# An antibody Fv against a DUF3850 protein

The target is a DUF3850 domain-containing protein from Enterobacterales.

Target sequence (residues named without a chain prefix): MITITREPVTHNLKIWPEYFAAVRDGLKRAELRWNDREYQAGDILDLCEWDPDEEAFTGDFISVTVTHVAELGQWMPGYVLLSVAPPAPLQTKE

Starting Fv (heavy chain HC and light chain LC, each numbered sequentially): VH: QVQLQESGPGLVKPSETLSLTCTVSGGSISSGYYYWGWIRQPPGKGLEWIGSILNDGSTSYNPSLKSRVTISVDTSKNQFSLKMNSMTAADTAVYYCARMGGEYTTTGVVIHRQYLAYWGQGTLVTVSS VL: QSALTQPPSVSGAPGQRVAISCTGSSANSGGIDAVHWYQQLPRTAPKLLIYGRDKRPSGVPDRFSGSQSGTSASLVITGLQPEDEADYFCQSYDFSTNQYVFGTGTKVTVL

Predicted structure:
């Protein structure tokens, strides 16, 4: 099924503190995820920091835009590699 | 110093569409990549989140309201807006606009916090014939 | 399931301690988020009081404190003052429904 005319959506995803820090610091720009959400370029990932010692979210998150979705075929069936970048604001004129 | 102010009609007839605008001052919607939201509070009752928008136009909606809600942003006017279709008496409430908490890091990333740091004063919307 | 439960009211004399509970109906499949607290004075917008379970924004007196264990959170006011008479709401985020979830609200009365 080809998804046509879908507005971007926001996905809330858990991320461990060390990976959260890597995204914060501009070092991590990709996410490997089970494709249970039908990810598309233009979607937002809200990467929500999960503290495994407290077994709870910290309440902090970072938003990134999905710039590209790569299906992994037979290498990892059902998984996608998501390229991400900080979101850009809307243009003030079109 | 960010300030938010709701504007729009205080009275809406049943079945018609509510249209509210939030004007932001003391800061810019187009800078600092933050979530901007709408919350309502029926008189004497609790708070209900309606939806939020990023400054890039991406939206998130309360699933119970999603079928009749549209939130939009106009960065050139430093405003974001709420439209809610098919209003009923149950939609009578004070409507607030708000901005989510967050801080810039030294790398230009915003660390968001899932609470509402800045609120407008609210506007009462009554649905009555 | 989408609301956090708070007692409808609590009261105390000036100088006393009051506590407000905030409980979820159950742990959700997305995990338990940090609870935040708001103070709402009569006919005003809510004001952030506690964020991230236990952190105070600048300007909030240290007689306000928060804590959380699992789906249960608590706001404590020590040294109760007349100006603390207000409605108090807790709030968290439900990752399974992508919703901001507010508590039912607690009216604090200063005797």
């Amino acid at each position: 099924m080809i998804t046509i005319t879908r507005e971007p959506v926001t996905h809330n995803l858990k991320i461990w503190p060390e990976y959260f820090a890597a995204v914060r610091d501009g070092l991590k720009r990709a996410e490997l995820r089970w494709n249970d959400r039908e990810y598309q370029a233009g979607d937002i990932l809200d990467l929500c920091e999960w503290d495994p010692d407290e077994e709870a979210f910290t309440g902090d998150f970072i938003s990134v835009t999905v710039t590209h979705v790569a299906e992994l075929g037979q290498w990892m069936p059902g998984y996608v590699l998501l390229s991400v970048a900080p979101p850009a604001p809307l243009q003030t004129k079109e | 110093q960010v300030q938010l102010q709701e504007s729009g009609p205080g009275l809406v007839k049943p079945s018609e569409t509510l249209s509210l605008t939030c004007t932001v001052s003391g800061g810019s919607i187009s800078s600092g990549y933050y979530y901007w939201g709408w919350i309502r509070q029926p008189p004497g009752k609790g708070l209900e989140w309606i939806g939020s928008i990023l400054n890039d136009g991406s939206t998130s909606y309360n699933p119970s309201l999603k079928s009749r809600v549209t939130i939009s942003v106009d960065t050139s006017k430093n405003q974001f807006s709420l439209k809610m279709n098919s209003m009923t008496a149950a939609d009578t409430a004070v409507y607030y606009c708000a901005r989510m908490g967050g801080e810039y890091t030294t790398t230009g990333v915003v660390i968001h916090r899932q609470y509402l740091a800045y609120w407008g004063q609210g506007t009462l919307v009554t649905v009555s014939s | 399931q989408s609301a956090l439960t708070q007692p409808p009211s609590v009261s105390g004399a000036p100088g006393q301690r009051v506590a407000i509970s905030c409980t979820g109906s159950s742990a959700n499949s997305g995990g338990i988020d940090a609870v935040h607290w708001y103070q709402q004075l009569p006919r005003t917008a809510p004001k952030l009081l506690i964020y991230g379970r236990d952190k105070r924004p600048s300007g909030v007196p240290d007689r306000f404190s928060g804590s959380q264990s699992g789906t249960s959170a608590s706001l404590v006011i020590t040294g109760l003052q007349p100006e603390d008479e207000a409605d108090y709401f807790c709030q968290s985020y439900d990752f399974s429904t992508n919703q901001y979830v507010f508590g039912t609200g607690t009216k604090v009365t200063v005797l």

Nothing here rests on measurement; every structure and every effect on binding is predicted.

## Tyrosines facing the target's strands

Variant HC Y35L. Predicted outcome: a large loss of affinity. In the starting design, which serves as the parent, this CDR-H1 tyrosine hydrogen-bonds to D46 and S63 and rests against D46 and F61. Leucine has neither the hydroxyl nor the ring, which probably accounts for the loss, although the variant cannot be placed reliably on the target. The tyrosine stays.

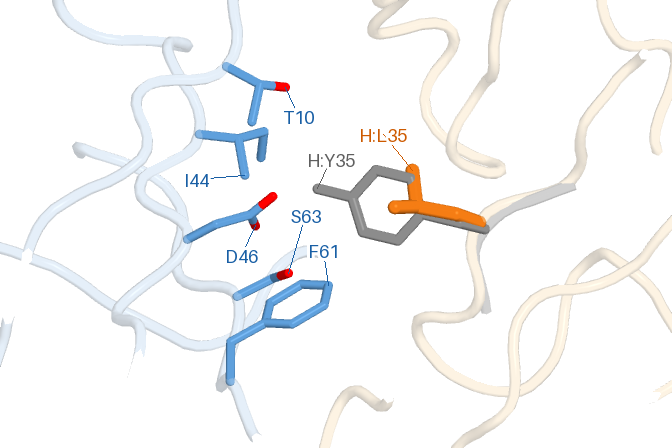
HC Y35L laid onto the parent's pose, with the old side chain gray, the new one orange, and target residues T10, I44, D46, F61 and S63 blue. These views use one predicted model apiece and draw its polar contacts as dashes; the text follows the consensus of the predictions, so the two can differ.

As a result of LC Y93L, predicted affinity holds. The CDR-L3 tyrosine lies against N12 and hydrogen-bonds to it, whereas leucine only grazes it. Elsewhere, HC Y33 gains contact with A88. The bond to N12 appears dispensable in this setting, but the change brings no advantage and is not kept.

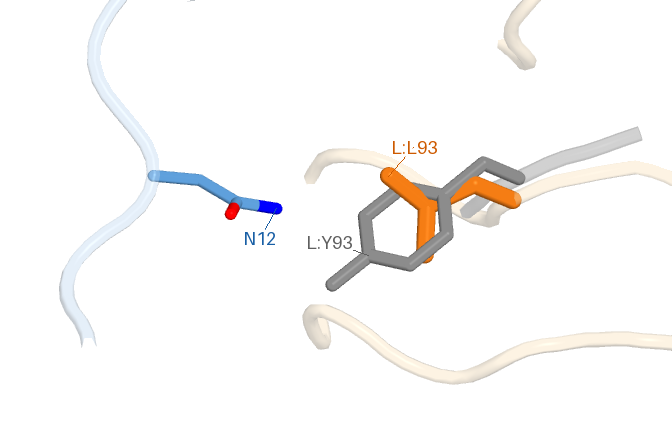
LC Y93L beside target N12.

## Loop positions at the rim

When HC G57S is introduced into the parent, modelled binding improves. Neither glycine nor serine at this CDR-H2 position makes lasting contact with the target. However, the neighbouring HC S58 gains a hydrogen bond to T10, and LC I32 meets A56. Serine is less flexible than glycine and may help by steadying the loop. This variant becomes the parent.

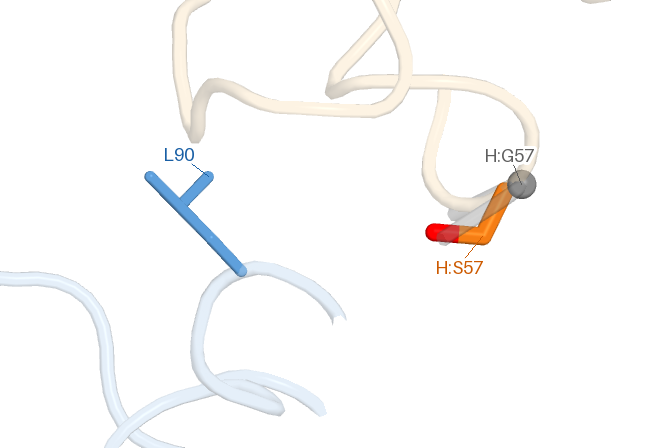
HC G57S with target L90.

Variant HC E103R. Predicted outcome: a large loss of affinity. Neither side chain at this CDR-H3 position engages the target consistently, yet the binding pose moves. HC V109 gains contact with R24, while HC Y33 leaves P87, and the hydrogen bonds from HC Y35 to D46 and HC S58 to T10 disappear. Reversing the charge may disturb the loop, though local contacts do not show how. The change is dropped.

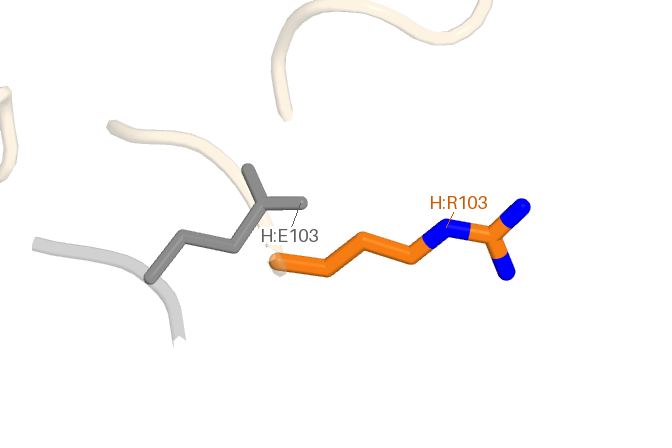
HC E103R, with no target residue near enough to be drawn.

As a result of HC T106S + LC G31Y, predicted affinity stays about level. HC position 106 has no stable target contact with either residue. LC G31, in CDR-L1, brushes W50 and F57, while the tyrosine finds no lasting partner. LC I32 loses its contact with A56 and its backbone hydrogen bond with F57, and LC F95 leaves L13, apparently at little net cost. The parent is retained.

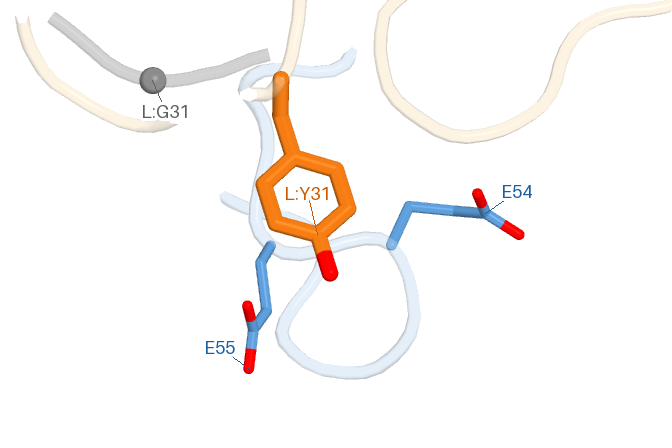
LC G31Y near target E54 and E55, with the parent laid onto the variant's pose.

## The CDR-H3 contact surface and the N12 site

When HC Y33G + HC I111L + HC Q114H is introduced into the parent, computed binding improves. Glycine at HC 33 gives up the tyrosine's contact with P87. At HC 111, leucine keeps isoleucine's contacts with the helix residues F20 and R24 and exchanges D60 for I62, a more natural partner for a hydrocarbon side chain.

At HC 114, glutamine touches G59 and F61 and forms a backbone hydrogen bond with G59, while histidine shows only the F61 contact in this model. HC S58 also reaches I44, and HC M100 leaves F61. A better fit around F61 and I62 is plausible, but no single change can be credited. All three are carried forward.

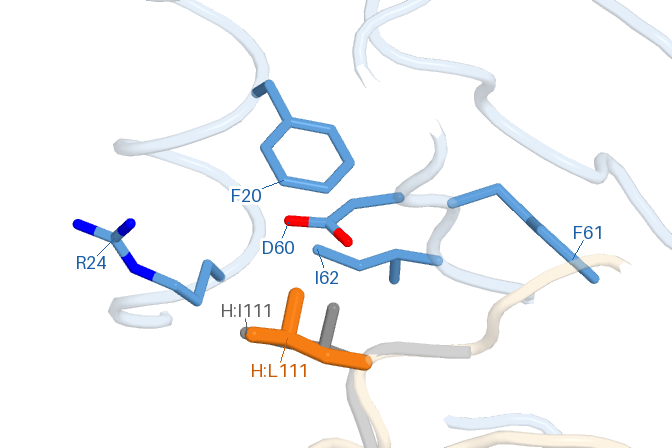
HC I111L among target F20, R24, D60, F61 and I62.

Variant HC D56T + LC N98S. Predicted outcome: a gain of affinity. In CDR-H2, an aspartate without a regular partner becomes a threonine that lightly touches L90. In CDR-L3, serine preserves asparagine's hydrogen bond to N12 without pressing against that residue. HC L111 loses contact with I62. Removing a charge near the nonpolar L90 may help, as may a smaller partner for N12, but the contacts do not settle the matter. The pair joins the parent.

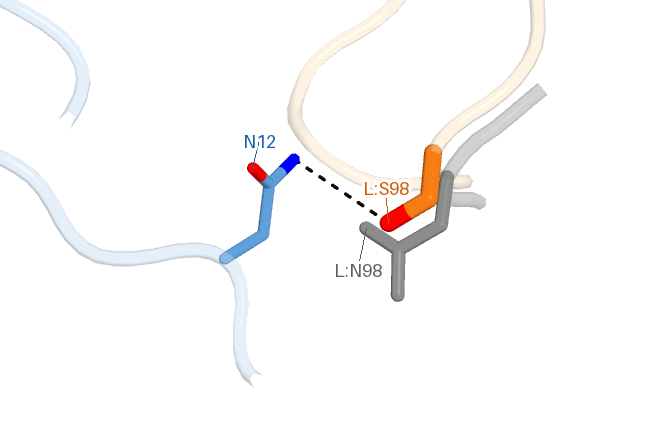
LC N98S beside target N12.

As a result of HC H114L, predicted affinity decreases sharply. In the current parent, histidine lies against F61 and shares a backbone hydrogen bond with G59. Leucine keeps both interactions and adds packing against G59. Contacts also form between HC T56 and L90, HC M100 and F61, and HC T107 and G26. Across the interface, however, LC Y93 and LC F95 no longer pack against N12, and LC F95 leaves L13. A polar side chain such as histidine or glutamine may help seat both chains together. Histidine stays.

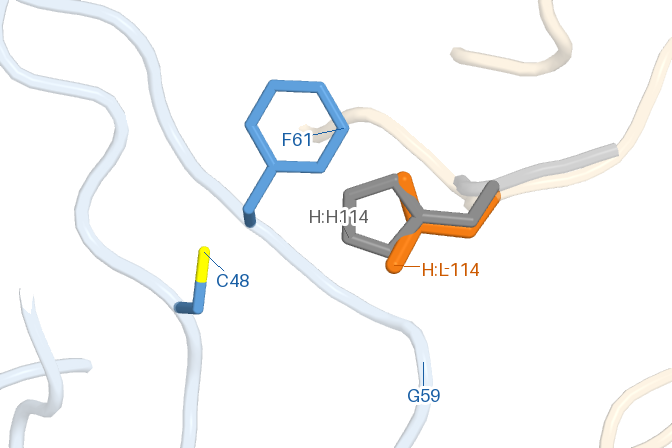
HC H114L with target C48, G59 and F61.

## Contacts with P87, N12 and the helix

When HC L54N is introduced into the parent, modelled binding declines. This CDR-H2 leucine rests on P87, near the target's C-terminus, and asparagine fails to maintain the contact. L90 also loses its backbone hydrogen bond with HC S30 and its contact with the framework residue HC T75. Nonpolar packing against the proline ring probably helps hold this stretch of the target in place. The change is not kept.

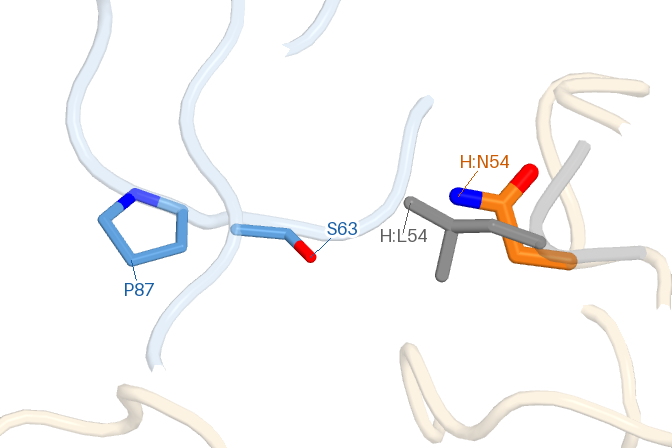
HC L54N with target S63 and P87.

Variant LC Y93E. Predicted outcome: a large loss of affinity. Glutamate only skims N12, giving up the tyrosine's hydrogen bond and packing. HC N55 and HC T75 part from L90, and LC I32 from A56, although HC M100 reaches F61 and LC D33 bonds to the backbone of G59. Leucine loses the same N12 interactions without penalty in an earlier parent, so the likelier problem is a negative charge in the interface. The parent keeps tyrosine.

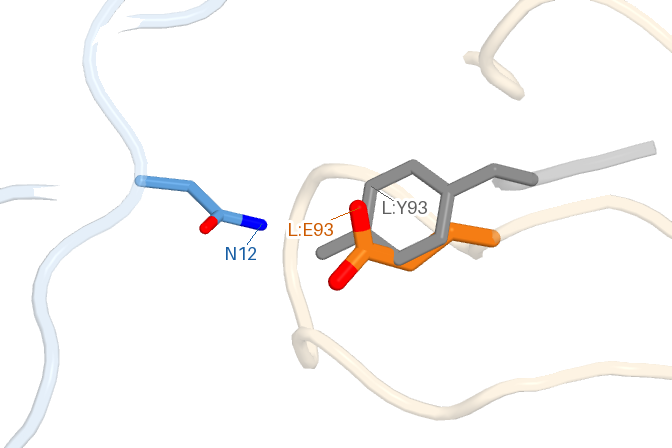
LC Y93E beside target N12.

As a result of HC T105S + HC T107S, expected affinity holds. Both CDR-H3 serines preserve the threonines' interactions with R24: packing from HC 105, and a hydrogen bond to its backbone from HC 107. The latter position loses contact with D25, while HC L111 gains R24 and I62. The threonine methyl groups seem to matter little. The parent is unchanged.

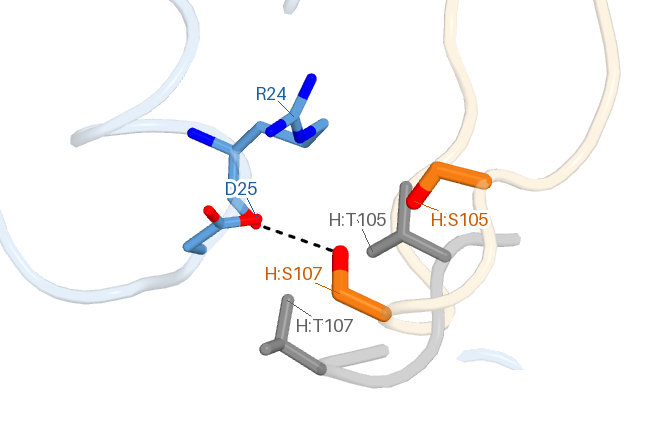
HC T105S + HC T107S with target R24 and D25.

When HC L54D is introduced into the parent, predicted binding declines steeply. Like asparagine, aspartate loses the contact with P87. HC N55 also leaves L90 and LC I32 leaves A56, while LC D33 settles against F57. Aspartate and asparagine are similar in size, so the heavier penalty suggests that charge adds a cost beyond the lost nonpolar contact. Leucine stays.

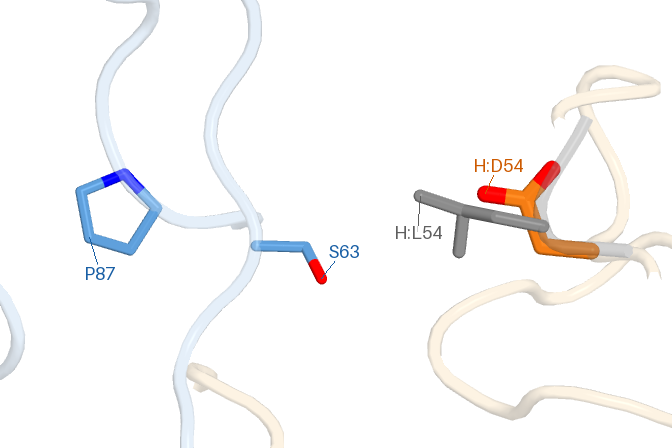
HC L54D with target S63 and P87.

## The surface around T10, N12 and F57

Variant LC G31T + LC F95L. Predicted outcome: a loss of affinity. Threonine, like glycine, makes only glancing contact with F57. The CDR-L3 phenylalanine spreads over N12, L13, K14, C48 and F57, and its backbone hydrogen-bonds to N12. Leucine keeps that bond but no longer reaches L13 or K14. LC I32 loses its hold on A56 and F57, and HC S30 its bond with L90, while HC L111 gains I62. The smaller side chain may cover this patch less well, though the two changes cannot be separated. Neither is kept.

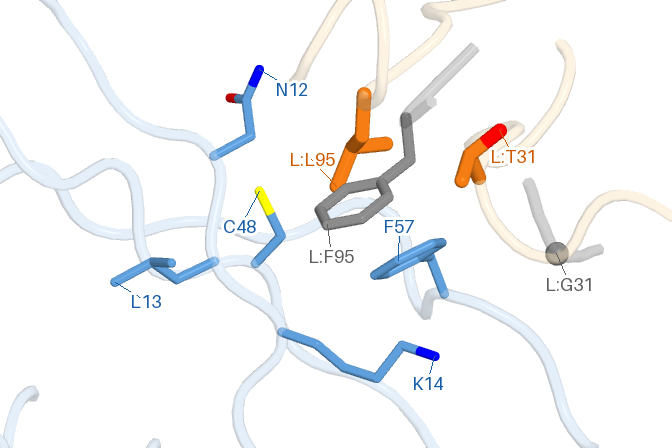
LC G31T + LC F95L with target N12, L13, K14, C48 and F57.

As a result of HC S58T + LC Y93L, computed affinity falls greatly. The serine's hydrogen bond to T10 gives way to a threonine contact with I44. Leucine again scarcely reaches N12, and LC I32 leaves A56. Since LC Y93L alone is tolerated in the starting design, suspicion falls on the lost T10 bond. However, the parent now carries LC N98S among other changes and may depend more on the tyrosine. The pair is dropped.

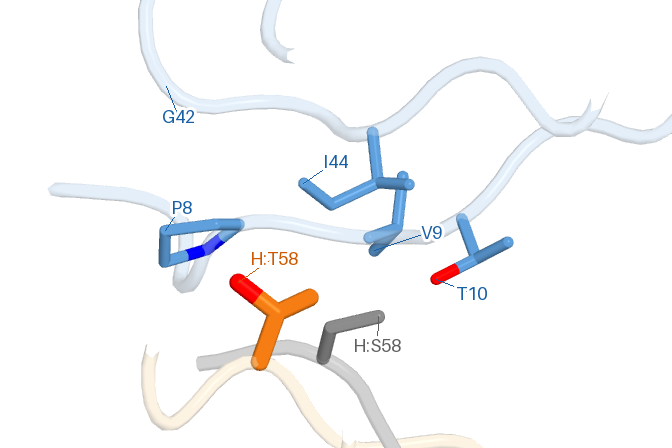
HC S58T with target P8, V9, T10, G42 and I44.

When LC D33S + LC F95L is introduced into the parent, modelled binding weakens. Aspartate and serine at LC 33 both merely brush F57. Leucine at LC 95 still touches N12, C48 and F57, but loses L13, K14 and the backbone's hydrogen bond to N12. LC I32 again leaves A56. Both variants containing LC F95L fare worse, which suggests that the ring matters without isolating its effect. The parent stands.

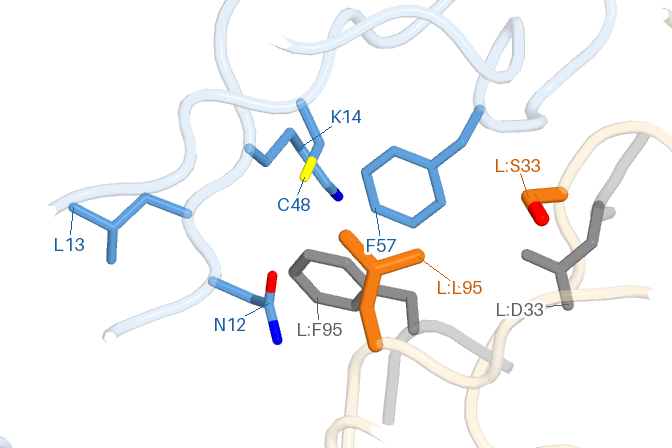
LC D33S + LC F95L with target N12, L13, K14, C48 and F57.

## The interface as a whole

The best design carries HC Y33G + HC D56T + HC G57S + HC I111L + HC Q114H + LC N98S and is predicted to bind far better than the starting Fv.

Its sequence is: VH: QVQLQESGPGLVKPSETLSLTCTVSGGSISSGGYYWGWIRQPPGKGLEWIGSILNTSSTSYNPSLKSRVTISVDTSKNQFSLKMNSMTAADTAVYYCARMGGEYTTTGVVLHRHYLAYWGQGTLVTVSS VL: QSALTQPPSVSGAPGQRVAISCTGSSANSGGIDAVHWYQQLPRTAPKLLIYGRDKRPSGVPDRFSGSQSGTSASLVITGLQPEDEADYFCQSYDFSTSQYVFGTGTKVTVL

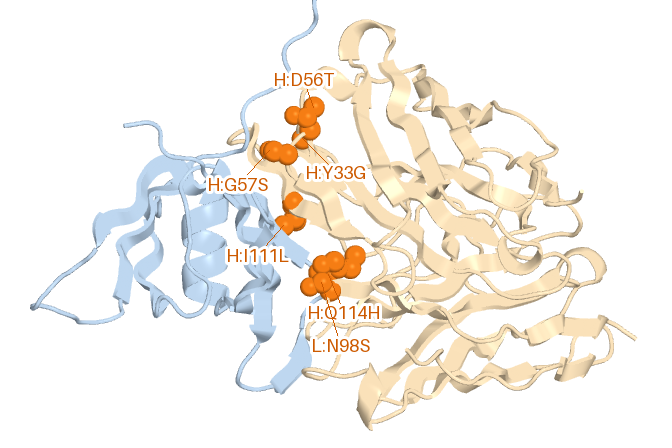
The final complex, with the target pale blue, the binder pale orange, and side chains that differ from the start as orange spheres.

The predictions favor a binder that lays CDR-H3 along the target from G59 to I62. HC H112 and HC H114 pair with the backbone there, HC V109 covers I62, HC L111 meets F20 and D60, and HC R113 forms a salt bridge with D60. Toward R24, either serine or threonine serves at HC 105 and HC 107.

Around this core, the models prefer tyrosine at HC 35 for D46 and S63, nonpolar leucine at HC 54 for P87, and serine at HC 57. With less certainty, they favor serine at HC 58 for T10 and an aromatic ring at LC 95 for the patch around N12, C48 and F57. A small hydrogen-bonding residue suffices at LC 98.

The predictions argue against leucine at HC 35 or HC 114, asparagine and especially aspartate at HC 54, and glutamate at LC 93. They also disfavor arginine at HC 103, even though that position makes no lasting contact with the target.